A binder for this site had to cover a water-repelling patch with charged groups around its rim. The target was subunit IIA of a PTS sugar transporter from a Deltaproteobacteria bacterium. One of its helices displayed Leu113, Leu116, Ala117, Ala120 and Met121 beside Lys114 and Lys124, while nearby loops mixed Ile58 and Leu91 with Asp60 and Asp92.

Target sequence: MKILDILKPECVITHLEATTKKDILTELSRPIAQEYKVDLDEMVSSLMNREKLGATGIGDGVAIPHGKIPGIRTIAAAVGVNAEGLKFDALDGKPCHIFFLLVAPTNSASGHLKALARAAMLLKNTALRQRMMEAPSSEEVYRVIKEYDSLLDE

The starting design, an 88-residue minibinder, laid two helices against this surface and served as the first lead.

Starting sequence: SERERYLRMWDRQKDRYDRVLMGFVRRVDRVTRAFERVRRRGDDDEETRREMRRLERREEEIQEDYEEDLAEIKEVQRALRRKIEEAQ

A model of the two together, with the target as the first chain:
């Protein structure tokens, strides 16, 4: 599977403005809620409950918040960037600059795990992270992700 | 110094995470291939349904193991962060 199979251009945010964990998850969730017609408050509640179980900030400036959401019928993603860094309780104790939100149906099959694994592998690439943080627009972030996602298959 | 020792322990947790991630990726690849093989056969008998349920349980185990490993790493790093700050 490819990341672009689950990431719409409308779900890329180049200037996350939130400052708390809940507000970060809310801002990331909003375009998915709009594009997939899902209740925003239910999304955020589910994601906050998942965060209580364990960290999704995986270090090196990256967070991959994820959860199973009532009402969504397919796997969906959102990407958020904040060049200055946001506190997200990361494994290395440092701020997060890149957020990859992954949501799935409550009864999802193996596609959810494959998406999570691929996102984690993709975002380990330092060059990709740097280009995402330097990108001037959501369109450029989307294009850069597409480029590196294609390279990951090689 | 004591602080340098804690920082080295912190780096060991980052190395552990890299190993955990690669193991997770390999396990996901294997179970996904198993699902694809069953789907390609196209059978809809009891044996096939049992195999599908077995694969679903394996997926749950893979995700649970990965998240448990991350939680353990986070707990160790939280404790180390406190000690590193106290050692300044």

All structures and binding effects here were model predictions, which experiments might not bear out.

The first trial was E59I. In the binder's second helix, Glu59 lay against the target's Ser110 and Leu113 and hydrogen-bonded to the Ser110 backbone. The predicted effect of the swap was much weaker binding. No reliable placement emerged for the variant. Isoleucine branches close to the backbone and may have fitted poorly where a flexible chain had been.

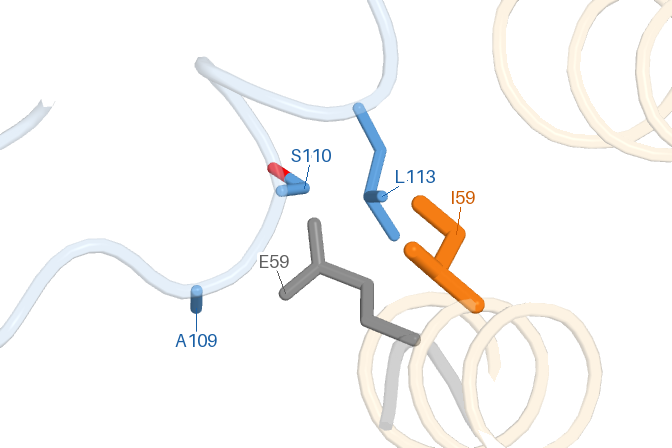
E59I beside target Ala109, Ser110 and Leu113, with the old side chain gray, the new one orange and target residues blue. Here and below, any dashes link polar atoms that lie close in one sampled model; a bond that most other predictions lack is treated as absent in the text.

E59M replaced the same glutamate, again removing the group bonded to Ser110. Recognition of the target was predicted to continue essentially unaltered. Methionine still rested against Ser110 and Leu113, although a few contacts shifted elsewhere. This suggested that the hydrogen bond was dispensable if a long, unbranched chain filled the space. The starting design remained the current lead.

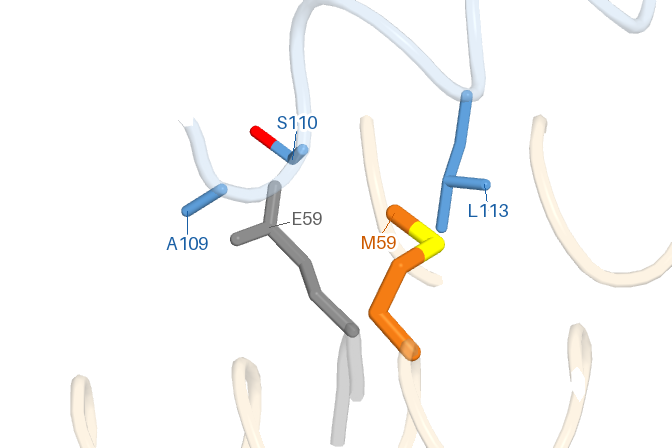
E59M beside target Ala109, Ser110 and Leu113.

L21M moved to the binder's first helix, where Leu21 met the target's Ala120 and Lys124. As far as predicted binding went, the swap was detrimental. The variant could not be positioned with confidence. Both side chains are hydrophobic, so leucine's compact shape may have been what suited this spot.

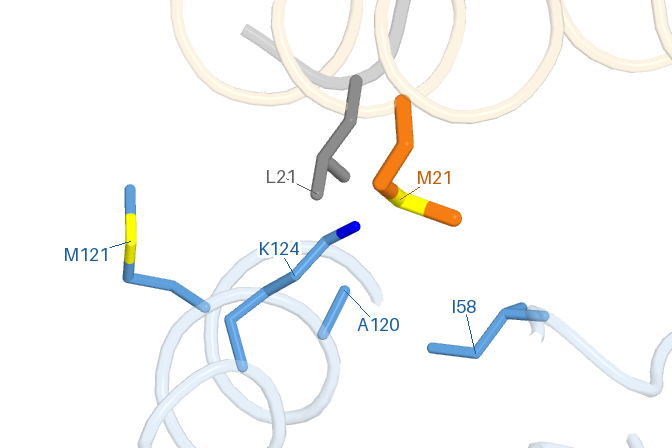
L21M among target Ile58, Ala120, Met121 and Lys124.

F24W enlarged the first-helix ring that covered the target's Leu113, Leu116 and Ala117. Its computed effect was to weaken binding. The structure of the complex became uncertain, so crowding by the larger ring was only a plausible explanation.

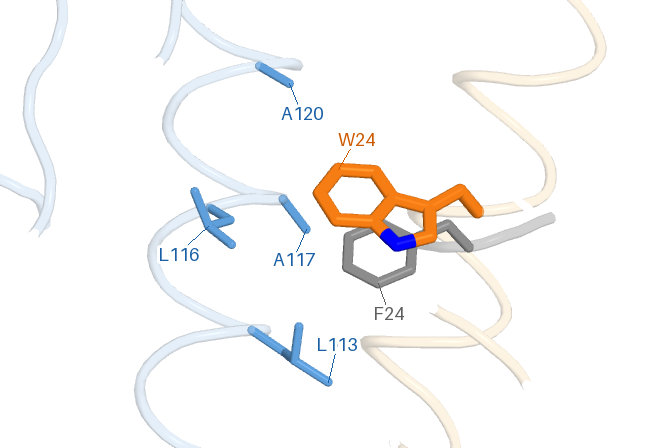
F24W near target Leu113, Leu116, Ala117 and Ala120.

W10R altered the early part of the first helix, where Trp10 leaned on the target's Leu91, Asp92 and Gly93. With this swap, recognition was expected to stay about the same. Arginine only grazed Leu91 and Asp92, and the binder's Gln77 lost its hydrogen bond to the Leu91 backbone. The tryptophan apparently contributed little despite its size. The lead was unchanged.

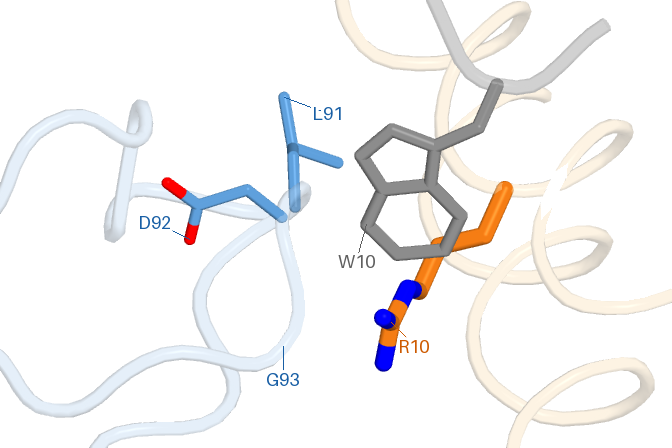
W10R near target Leu91, Asp92 and Gly93.

R78N changed a second-helix arginine that had no lasting contact with the target. For modelled binding, it proved detrimental. Asparagine made no lasting contact either, but the binder shifted, losing its Glu59 hydrogen bond to Ser110 and its Glu67 salt bridge to the target's Arg50. Local contacts did not explain this, though asparagine is a poorer helix former than arginine.

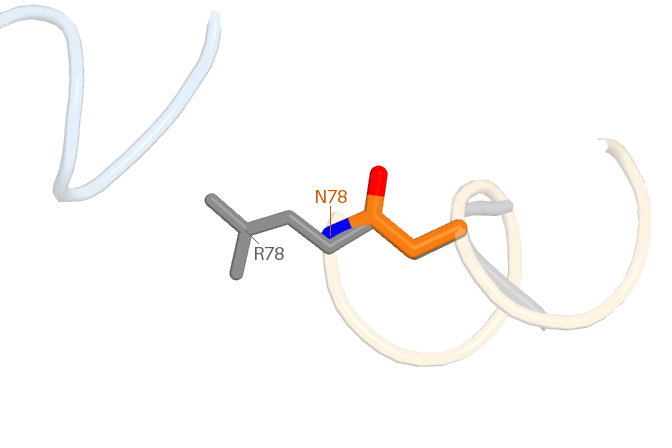
R78N with the old binder overlaid on the new pose, and no target residue near enough to draw.

T32D replaced a first-helix threonine that touched the target's Lys114. The predicted effect was stronger binding. Aspartate kept that contact and added a salt bridge to the lysine, probably the source of the gain. Elsewhere, the binder's Lys74 no longer sat near the like-charged Lys21 of the target. The T32D design became the current lead.

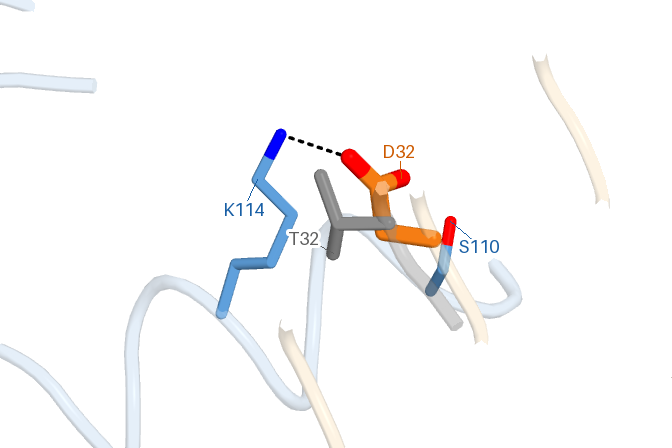
T32D beside target Ser110 and Lys114.

K14Y, made on that lead, removed a first-helix lysine that formed a salt bridge with the target's Asp60. Recognition was predicted to deteriorate. Tyrosine lay against Asp92 instead, and the binder's Val28 picked up a contact with Ala117. A neutral ring was presumably a poor substitute for a positive charge beside these acidic loops.

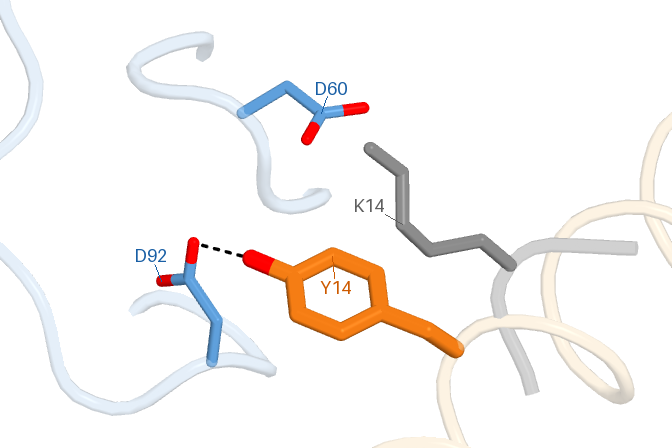
K14Y near target Asp60 and Asp92.

F24H returned to the phenylalanine over the target's Leu113, Leu116 and Ala117. As far as predicted binding went, the swap was strongly detrimental. No dependable arrangement of the complex was found. Histidine is smaller and more polar, and burying its nitrogens against hydrocarbon would probably have been costly.

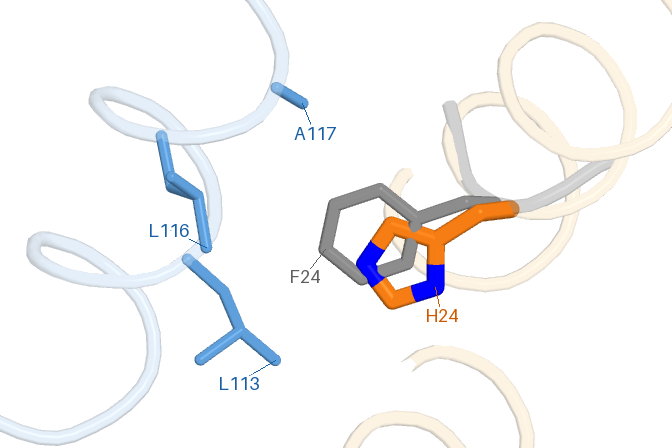
F24H overlaid on the earlier design's pose, with target Leu113, Leu116 and Ala117.

L21Y put an aromatic ring in place of the binder leucine that, in the current lead, touched the target's Ala120. The expected result was far weaker binding. The binder's position was again unresolved. Together with L21M, this suggested a snug space that suited leucine better than either a longer chain or a bulky ring.

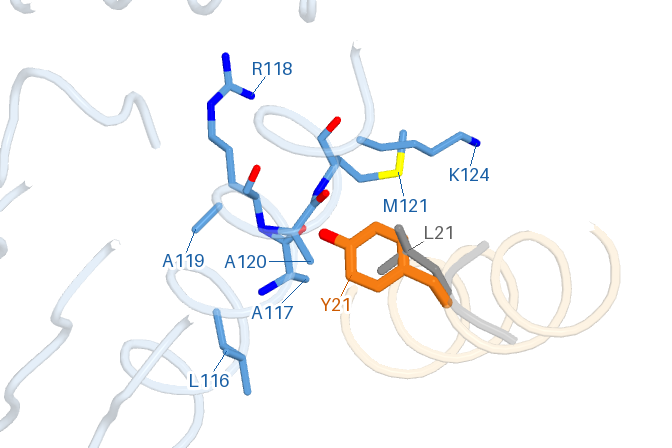
L21Y overlaid on the earlier design's pose, with the target stretch from Leu116 to Met121, and Lys124.

K74R exchanged one positive residue for another in the second helix, where Lys74 contacted the target's Ala55 and Leu91. Recognition was expected to improve greatly. Arginine formed a salt bridge with Asp60, hydrogen-bonded to the Ile58 backbone and lay along Leu91 and Asp92. Its broad guanidinium group can donate hydrogen bonds in several directions, which probably let it tie these loops to the binder.

The surroundings rearranged too. The binder's Gln63 gained a hydrogen bond to His66 and its Leu70 reached Ile58, while Lys14 gave up its bridge to Asp60 and Phe24 lost touch with Leu116. The design carrying T32D and K74R became the current lead.

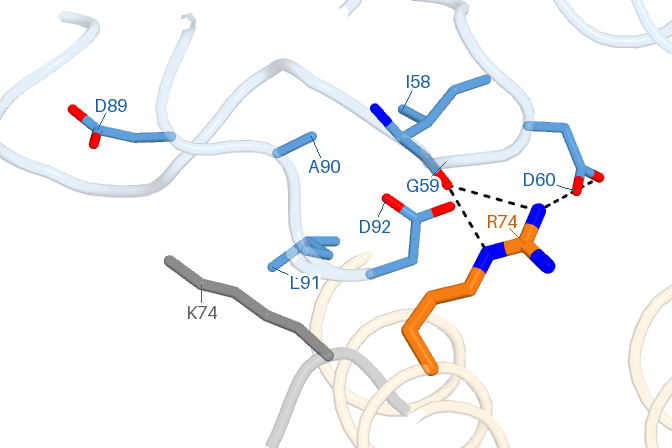
K74R among target Ile58, Gly59, Asp60, Leu91 and Asp92.

E56Y replaced a second-helix glutamate that merely brushed the target's Ser108. In terms of computed binding, the swap was detrimental. Tyrosine did reach Ala109, so an added contact was no guarantee of a gain. The contacts left the decline unexplained.

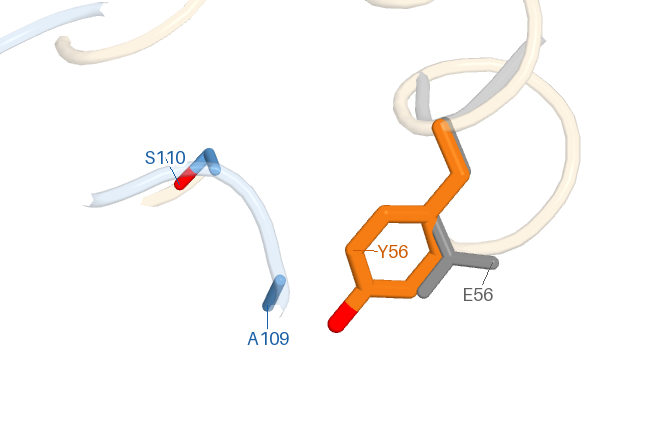
E56Y near target Ala109 and Ser110, with the old binder overlaid on the new pose.

F24W was then tried on the current lead, whose Phe24 touched the target's Leu113 and Ala117. The modelled effect was a large weakening of binding. Once more, no trustworthy pose emerged. With tryptophan disfavored on both backgrounds and histidine disfavored too, the position seemed to need both the size and the nonpolar character of phenylalanine.

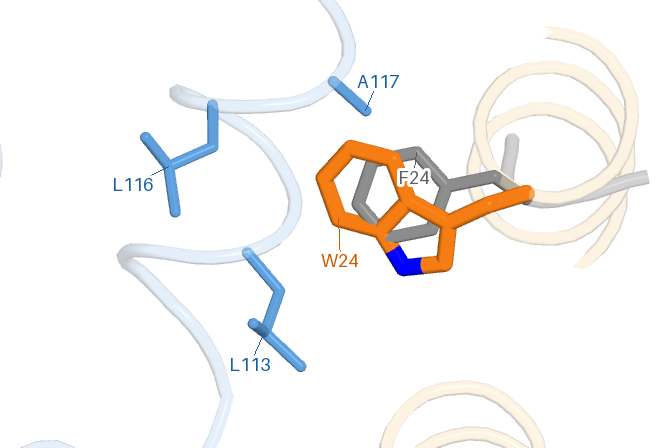
F24W near target Leu113, Leu116 and Ala117.

E59R reversed the charge of the binder glutamate lying against the target's Ser110 and Leu113. Recognition was predicted to deteriorate sharply. Arginine hydrogen-bonded to Ser110 but left Leu113, and the whole binder shifted. Gln63 lost its bond to His66, and Leu70 parted from Ile58 and Leu91, although the binder's Tyr17 met Leu91. A bulky positive group may have been unwelcome near the start of the target helix, where the backbone carries partial positive charge.

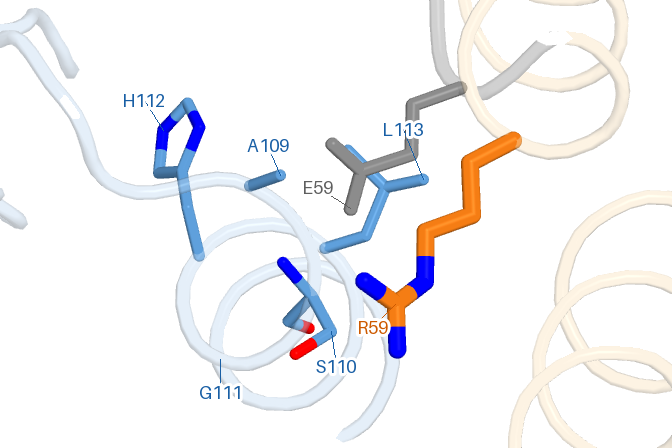
E59R beside the target stretch from Ala109 to Leu113.

R81S shortened a second-helix arginine that hydrogen-bonded to the target's Asp92 backbone and lay against the similarly charged Lys94. For predicted binding, the swap was neutral. Serine kept only a faint contact with Lys94. Losing a hydrogen bond and relieving a repulsion may have roughly cancelled, and the lead kept Arg81.

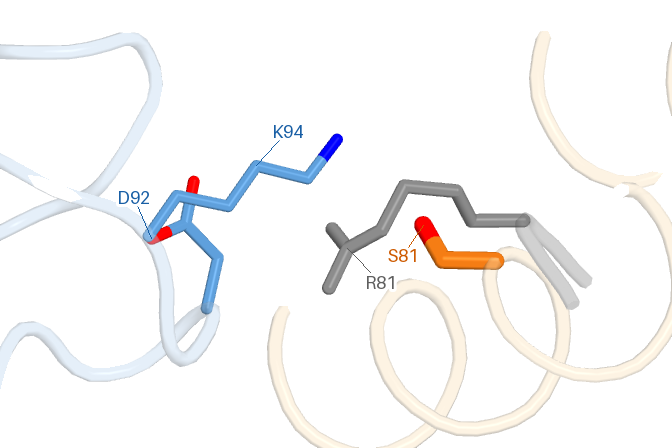
R81S near target Asp92 and Lys94.

V28A trimmed a first-helix valine that touched the target's Leu113 and Lys114. Its predicted effect was to strengthen binding. Alanine touched only Leu113, but the binder's Phe24 regained Leu116 and its Val25 met Ala117. The smaller residue probably let the helices settle together more closely, and alanine also favors helix formation. V28A joined T32D and K74R in the current lead.

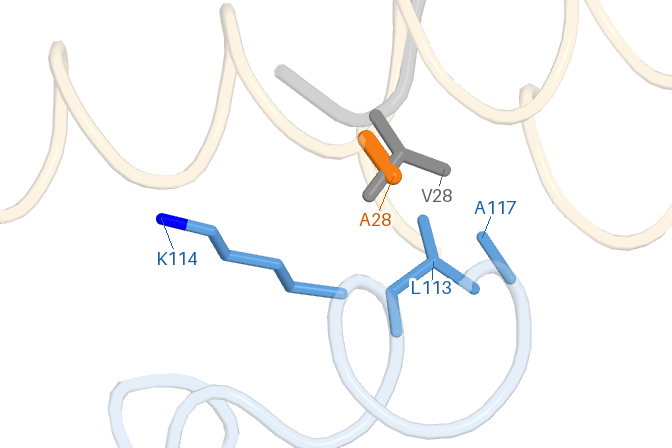
V28A near target Leu113, Lys114 and Ala117.

E59R was repeated on this lead, where Glu59 touched just the target's Leu113. Recognition was again expected to deteriorate severely. This time no convincing placement was found. Since neutral methionine had been tolerated, the trouble probably lay in arginine's positive charge or bulk more than in the loss of the acid.

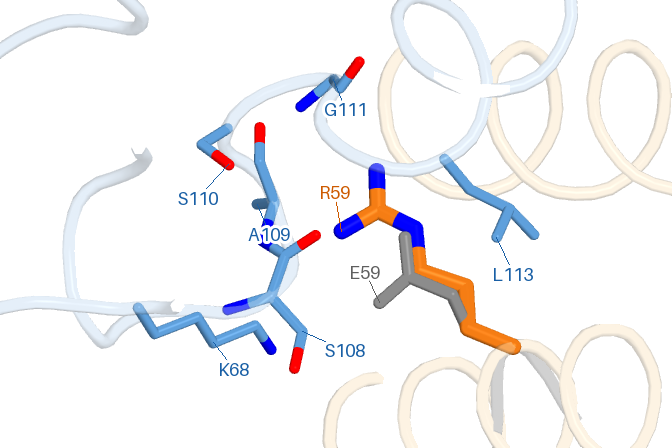
E59R overlaid on the earlier design's pose, with target Lys68, Ser108, Ser110 and Leu113.

E67W replaced the second-helix glutamate that formed a salt bridge with the target's Arg50. As far as modelled binding went, it was neutral. Tryptophan spread over Thr56, Ile58, His66 and Leu116, while the binder's Tyr17 lost Lys124 and its Arg74 lost Gly59. The new packing seemed only to repay what was given up, and the swap was not kept.

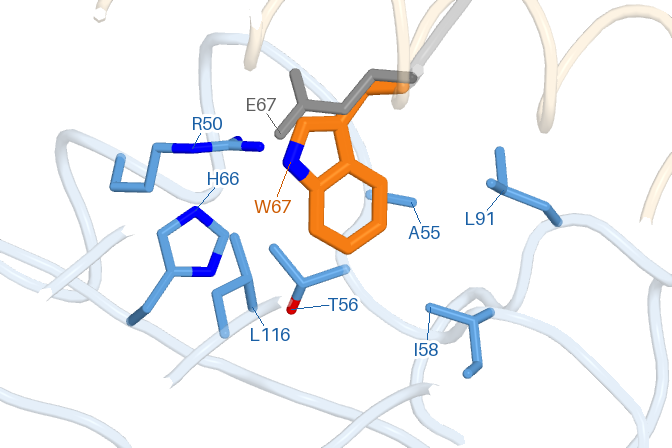
E67W among target Arg50, Thr56, Ile58, His66 and Leu116.

The best design overall therefore carried V28A, T32D and K74R. It was predicted to bind far better than the starting design, with a confidently modelled interface.

Final sequence: SERERYLRMWDRQKDRYDRVLMGFVRRADRVDRAFERVRRRGDDDEETRREMRRLERREEEIQEDYEEDLAEIREVQRALRRKIEEAQ

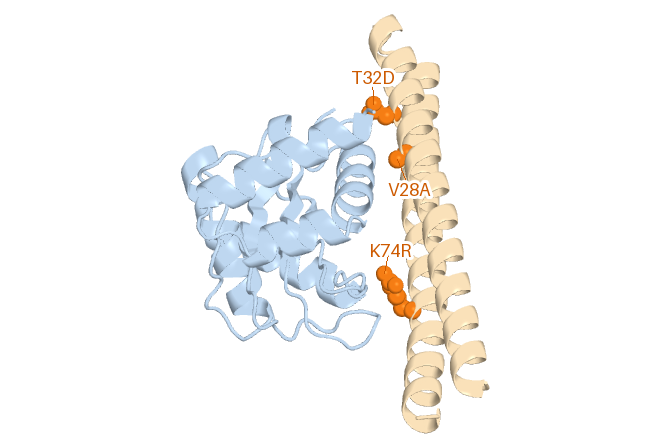
The final complex, with the target pale blue, the binder pale orange and the side chains that differ from the start as orange spheres.

The predictions favored a closely fitted hydrophobic center against the target helix. That meant leucine at binder position 21, phenylalanine at 24 and a small alanine at 28, with Met22 and Val25 helping to cover the patch from Leu113 to Met121. Methionine or tyrosine at 21, and tryptophan or histidine at 24, were substitutions to avoid.

Around this center, the predictions favored complementary charges. Aspartate at 32 paired with the target's Lys114, and arginine at 74, the largest gain, engaged Asp60 and the Ile58 backbone. The binder's Asp18 and Asp29 also paired with Lys124 and Lys114, though neither was varied. Position 59 suited glutamate or methionine beside Leu113, but not isoleucine or arginine. Tyrosine at 14 or 56 and asparagine at 78 were disfavored, while positions 10, 67 and 81 each tolerated the replacement tried. Overall, predicted binding rewarded a close central fit and well-placed charges at the rim more than added bulk.